Designing a minibinder against phosphoribulokinase

A protein surface that mixes nonpolar and charged groups poses a chemical problem: a binder must cover the nonpolar side chains without stranding nearby charges away from water. The site considered here, on phosphoribulokinase from Clostridia, was such a surface, with leucine, alanine, methionine and tyrosine lying alongside aspartate, lysine and arginine. All structures and effects on binding were computed, and none was measured.

Target sequence: MPFLPLLARIDTLLKDGPVLVAVDGGSASGKTELGAMLCALYGCTVLHMDDFFLRPQQRTPERYAEPGGNVDRERFLEEVLRPLKARKPIAYRRFSCQTMTLQPAQTLLPDRLTVVEGTYALHPDLAGYYDLSVFLEIDPQLQRERLSRRETPESLHRFMSVWIPLEQAYFDALCVPQRCDLRIRAADER

Starting minibinder, 88 residues: MSKDEENEAIFRVFFREAAMEVRKYGPKDLEKLREAVEELKRELEEEGLPDSLMDEAVEAFLKAPPSEHERIIDEYAKRMVKEARAQQ

This is the structural model for those sequences.
């Protein structure tokens, strides 16, 4: 059971109160699948960093040059993490890349287990809010193979030339894998 | 954390997975439930831990409403810690 250490830690933490878990990792590393597994076991709320991409006015070369700069971590902190830590309702506003606008707020109540999944979740400005942090490692060849199965040739090119380099710059510059409580390597499905 | 506390957490995870398999397959597909439970037993053995109460726990999960499953997980995890201690 590759996730046994993670599950045992979550189970132990839940005995003492609500738990906030962060799952960071590269594209196609299995973050979404891990979030779904945790919900099947515990009935958790999963929040997605993909809901917090930059709004158009934030998309400057200077912002993209920042390690972790391509997500609106400031909005995630103010609208999600601070209320959640204070055990207050969250006004959850997704950013839609299809419409390039913020969607209407959805009220979310604090859950017993909350999972934040997505690359950039463990940016140092956010990291102190989590009770447990997990980094999902993926071999570059496996990552490319998984993306090639689900992406158009144009989208795959953007992943390989733009998004993955930004992810790696973030991991390297901010030592994200080394700061996590657990590092778990993605493997072939079994 | 003591060895007993570490083992209890591990057993709670395995019984929680068993409870999930019961909710998923339940009486509708007992063959798939049995296969899932046998995999859980194999994984316990790989950890060097007993699996002696797993079949009994699965029966308890099947008989109880889901609202009772957390209590059953707690009960069987504590009992399994005693089984692991006796095998020392």
């Amino acid at each position: 059971m590759p996730f046994l250490p993670l599950l045992a830690r979550i189970d132990t933490l839940l005995k003492d109160g609500p738990v906030l878990v962060a799952v960071d990792g590269g594209s196609a590393s299995g973050k979404t699948e891990l979030g779904a597994m945790l919900c099947a076991l515990y009935g958790c709320t999963v929040l997605h960093m993909d809901d917090f991409f930059l709004r158009p006015q934030q998309r400057t070369p200077e912002r993209y040059a920042e390690p972790g700069g391509n997500v609106d971590r400031e909005r995630f902190l103010e609208e999600v993490l601070r209320p959640l830590k204070a055990r207050k309702p969250i006004a959850y506003r997704r950013f839609s890349c299809q419409t390039m606008t913020l969607q209407p707020a959805q009220t979310l109540l604090p859950d017993r287990l909350t999972v934040v999944e997505g690359t950039y979740a463990l940016h140092p400005d956010l990291a102190g809010y989590y009770d447990l942090s997990v980094f999902l490692e993926i071999d570059p060849q496996l990552q490319r193979e998984r993306l090639s199965r689900r992406e158009t040739p144009e989208s795959l090119h953007r992943f390989m030339s733009v998004w993955i380099p930004l992810e790696q710059a973030y991991f390297d510059a901010l030592c994200v894998p080394q700061r996590c409580d657990l590092r778990i390597r993605a493997a072939d499905e079994r | 954390m003591s060895k007993d506390e570490e083992n209890e957490a591990i057993f709670r995870v395995f019984f929680r997975e068993a409870a999930m398999e019961v909710r998923k397959y339940g009486p509708k597909d007992l063959e798939k439930l049995r296969e899932a439970v046998e995999e859980l037993k194999r994984e316990l053995e790989e950890e060097g831990l007993p699996d002696s109460l797993m079949d009994e726990a699965v029966e308890a999960f099947l008989k109880a409403p889901p609202s009772e499953h957390e209590r059953i997980i707690d009960e069987y995890a504590k009992r399994m810690v005693k089984e692991a201690r006796a095998q020392q």

The starting binder met the target mainly through its first helix. Binder I10, V13 and F14 together covered target M1, L4, L7 and A8, while binder R12 and R16 formed salt bridges with target D11. Binder R16, E17, M20 and R23 reached a second patch, target A40, L41 and Y42. From the binder's second helix, E43 and E47 rested against target M1 and L4, respectively. Each variant was made from the best design so far.

The first variant, R16K in the first helix, gave a predicted loss. The arginine had paired with target D11 and lain against target L41 and Y42, whereas lysine retained only the Y42 contact. Binder A9 came to touch target A8, but binder R23 lost its hydrogen bond to the backbone of target A40. Positive charge alone seemed insufficient, perhaps because lysine lacks arginine's reach and flat guanidinium group.

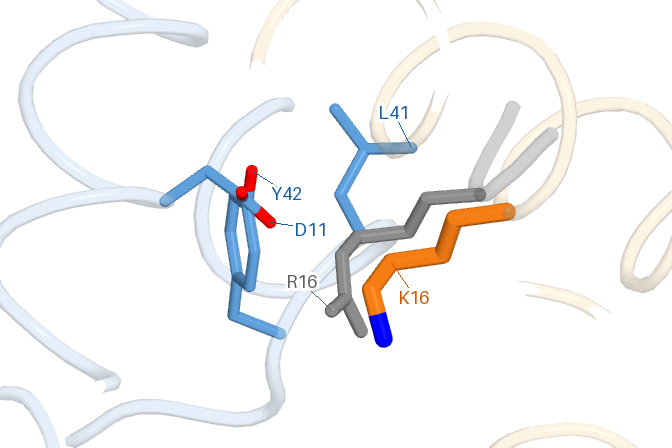
R16K beside target D11, L41 and Y42, with the old side chain in gray, the new one in orange and target residues in blue. Each close-up shows one of several predicted models, with close polar atoms joined by dashes; the text counts only contacts that most of the models share.

R12K/E17D, both in the first helix, brought a large predicted loss. Binder R12 had bridged to target D11, and binder E17 had touched target M1 and L41. Both edits kept the charge while shortening the side chain, but the variant could not be placed reliably on the target, and their effects could not be separated.

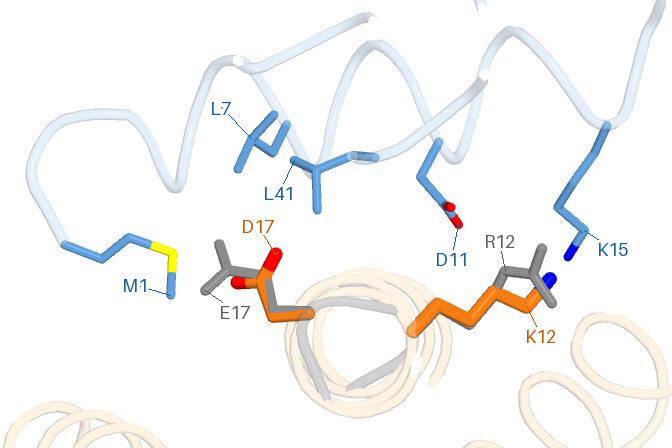
R12K/E17D laid onto the earlier design's pose, with target M1, L7, D11, K15 and L41.

For V13L/M20W, the predicted loss was also large. Binder V13 had sat among target L4, L7 and A8, and binder M20, farther along the same helix, against target A40 and L41. No dependable arrangement emerged for the variant. Either larger side chain might have crowded its patch despite being nonpolar.

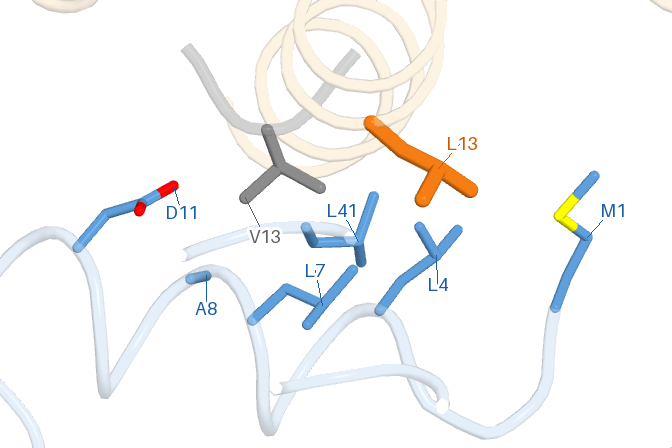
V13L among target M1, L4, L7, A8, D11 and L41.

R12K/R34E led to a large predicted loss. Binder R34, in the second helix, had made no lasting contact with the target, unlike R12 with its salt bridge to target D11. The new binding geometry was uncertain. R12K had now appeared in two losing variants, but never alone, and the charge reversal at position 34 could have affected the binder itself.

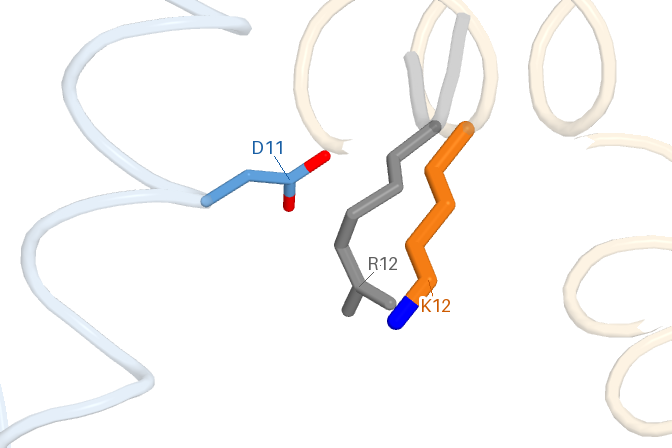
R12K next to target D11.

E17K, a charge reversal in the first helix, produced a predicted gain. Lysine lay against target M1 and L41 just as glutamate had, so these contacts did not explain the difference. Its longer run of methylene groups may have suited those nonpolar neighbors, or its charge may have been more favorable there. The edit was carried forward.

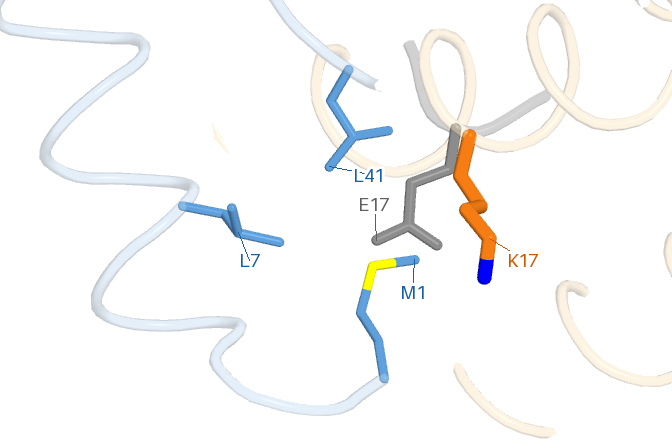
E17K with target M1, L7 and L41.

Adding A9L/V13I to the first helix caused a large predicted loss. In the best design so far, binder A9 touched target A8, and binder V13 nestled against target M1, L4 and L7. With both enlarged, the binder had no well-defined placement. This suggested limited room between the helices, although either edit could have been responsible.

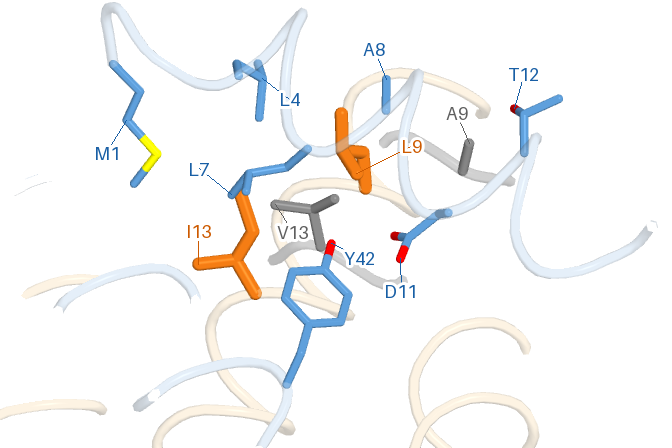
A9L/V13I facing target M1, L4, L7, A8, D11, T12 and Y42.

R16Y resulted in a large predicted loss. Tyrosine could in principle lie against target L41 and Y42 as arginine had, but it offered no positive charge to target D11. The missing salt bridge was a plausible cause, though the modelled complex was too uncertain to show what the ring did.

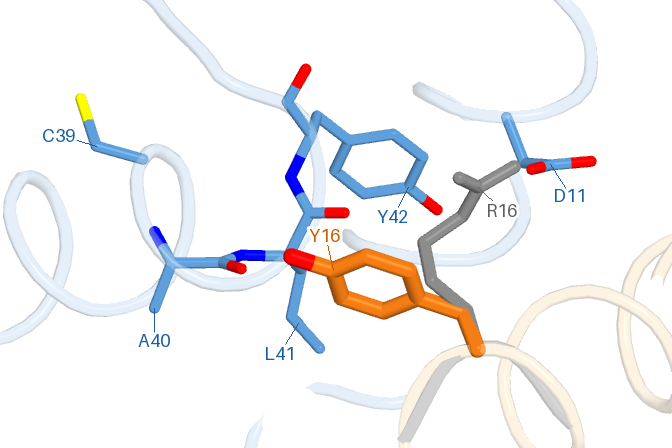
R16Y laid onto the earlier design's pose, near target D11, C39, A40, L41 and Y42.

With A9G came another large predicted loss. The edit removed the methyl group at the contact with target A8, and no trustworthy placement remained. Glycine also favors helices much less than alanine does, so poorer packing, a looser first helix or both may have contributed.

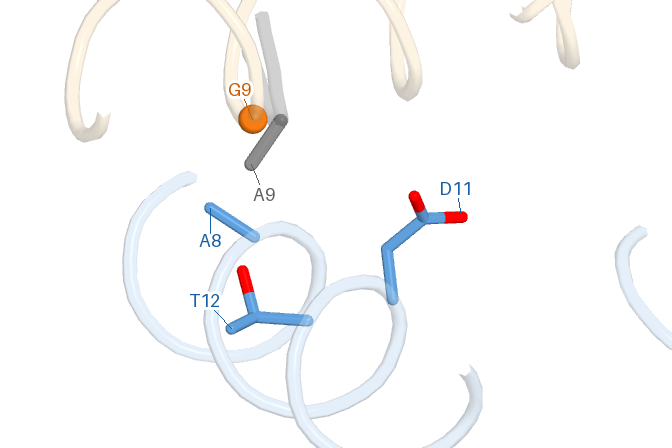
A9G opposite target A8, D11 and T12.

The first-helix pair I10H/R12F showed a large predicted loss. It put a more polar ring where isoleucine had touched target L4, and a nonpolar ring where arginine had paired with target D11. Either could have been a chemical mismatch, but there was no reliable structure from which to judge.

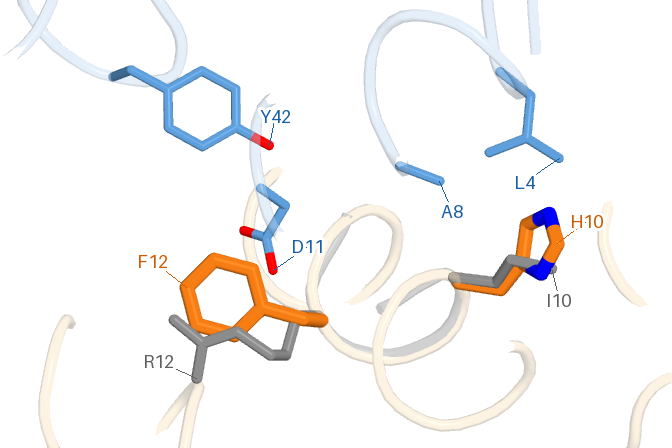
I10H/R12F laid onto the earlier design's pose, with target L4, A8, D11 and Y42.

M1L/F14Y likewise gave a large predicted loss. The binder's own M1, in a loop at its tip, had only grazed target T12, while binder F14 in the first helix had covered target M1 and L4. The variant's position was unresolved. An added hydroxyl against nonpolar groups seemed the likelier problem, but F14Y was not tested alone.

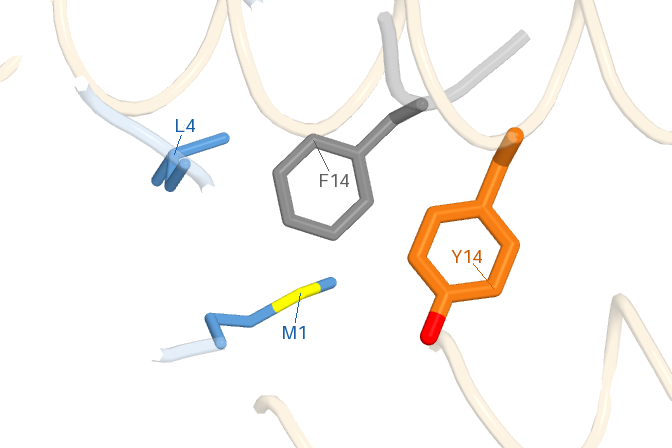
F14Y against target M1 and L4.

The outcome of V13K was a large predicted loss. Valine had occupied the nonpolar cluster of target M1, L4 and L7, and the lysine variant found no convincing fit. A long, charged side chain would probably be costly to accommodate and to strip of water there.

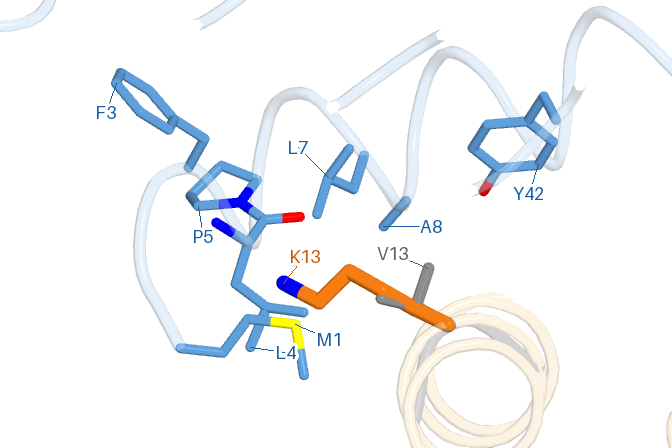
V13K laid onto the earlier design's pose, among target residues including M1, L4, L7 and A8.

A9D/E43R, spanning the first and second helices, yielded a predicted loss. The binder sat differently on the target. Its residue 9 exchanged contact with target A8 for a salt bridge with target R190. Its residue 43, which had touched target M1 and hydrogen-bonded to that residue's backbone, now bonded to the backbone of target C39 and A40 and lay against target L41 and Y42. The new contacts apparently did not make up for the arrangement they replaced.

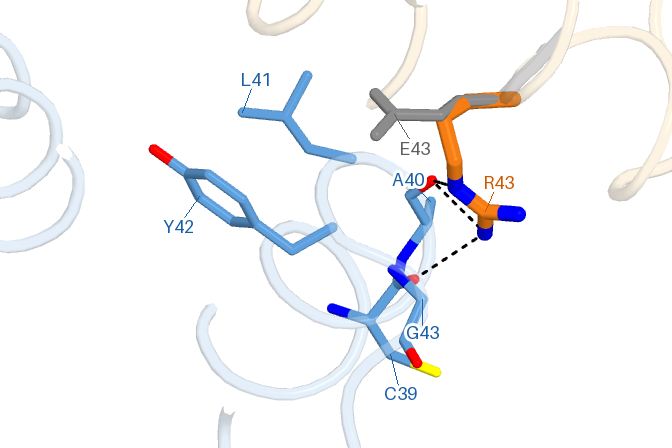
E43R with the old binder laid onto the new pose, near target C39, A40, L41, Y42 and G43.

R16K, repeated in the presence of E17K, this time gave a large predicted loss. Lysine stayed against target L41 and Y42 but again failed to pair with target D11. Binder R12 gained contact with target K15, while binder V13 and E43 both lost their hold on target M1, including the backbone hydrogen bond from E43. Arginine at position 16 thus seemed to help seat other parts of the interface.

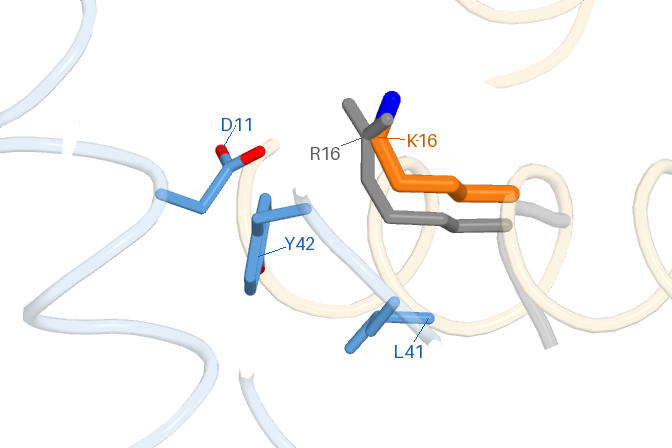
R16K with target D11, L41 and Y42.

R12S/D29N delivered a predicted gain. Serine kept contact with target D11, replacing the salt bridge with a hydrogen bond, and binder residue 29, in a loop, had no persistent target contact before or after. Binder V13 gained contact with target A8, binder I10 left target L4, and binder R16 came near the like charge of target R112. The smaller serine may have let the helix settle more favorably, but neither edit was isolated. Both were carried forward.

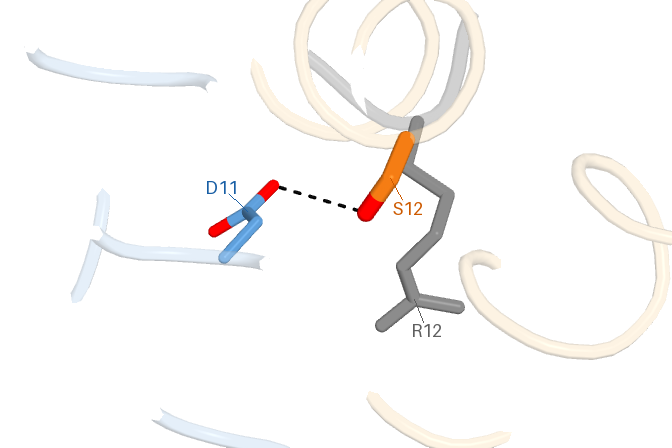
R12S beside target D11.

On this background, R16L incurred a large predicted loss. Leucine removed any repulsion from target R112, but also the charge that had paired with target D11, and it was shorter than the arginine that had reached target L41 and Y42. The complex could no longer be modelled with confidence. Arginine's favorable contacts presumably outweighed the cost of a positive neighbor.

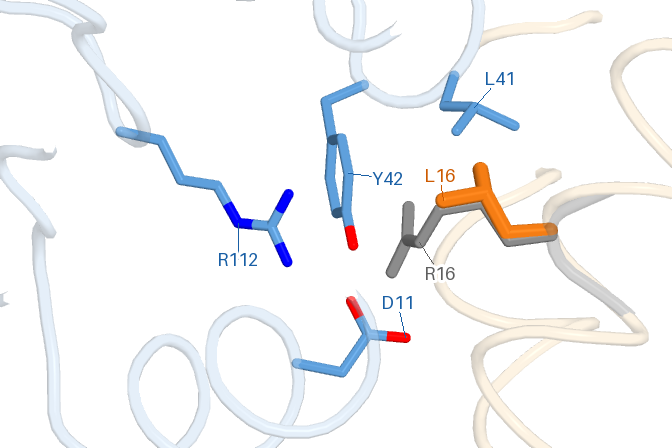
R16L laid onto the earlier design's pose, with target D11, L41, Y42 and R112.

The best design overall carried R12S/E17K/D29N. It represented a large predicted gain over the start, and its interface was modelled with confidence.

Final sequence: MSKDEENEAIFSVFFRKAAMEVRKYGPKNLEKLREAVEELKRELEEEGLPDSLMDEAVEAFLKAPPSEHERIIDEYAKRMVKEARAQQ

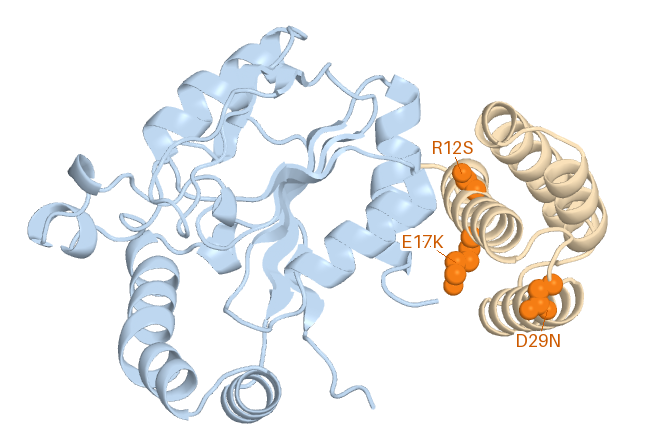
The whole final complex, with the target in pale blue, the binder in pale orange and the side chains changed by R12S/E17K/D29N as orange spheres.

Taken together, the predictions favored a binder helix with a closely fitted nonpolar face: alanine at 9 against target A8, valine at 13 among target M1, L4, L7 and A8, phenylalanine at 14 over target M1 and L4, and methionine at 20 on target A40 and L41. They favored arginine at 16, which joined a salt bridge to target D11 with packing on the second patch, and lysine over glutamate at 17. At binder position 12, a hydrogen-bonding serine sufficed, at least alongside D29N. Around this core, binder R23 and E43 bonded to the target backbone, binder E8 and D74 paired with target K15, and binder E70 paired with target R112, though none of these contributions was tested separately.

The clearest things to avoid, on these predictions, were lysine, tyrosine or leucine at binder position 16, lysine at 13 and glycine at 9. Extra bulk at 9, 13 or 20, greater polarity at 10 or 14, and lysine or phenylalanine at 12 also accompanied predicted losses, but only in paired edits, so those cautions were less certain.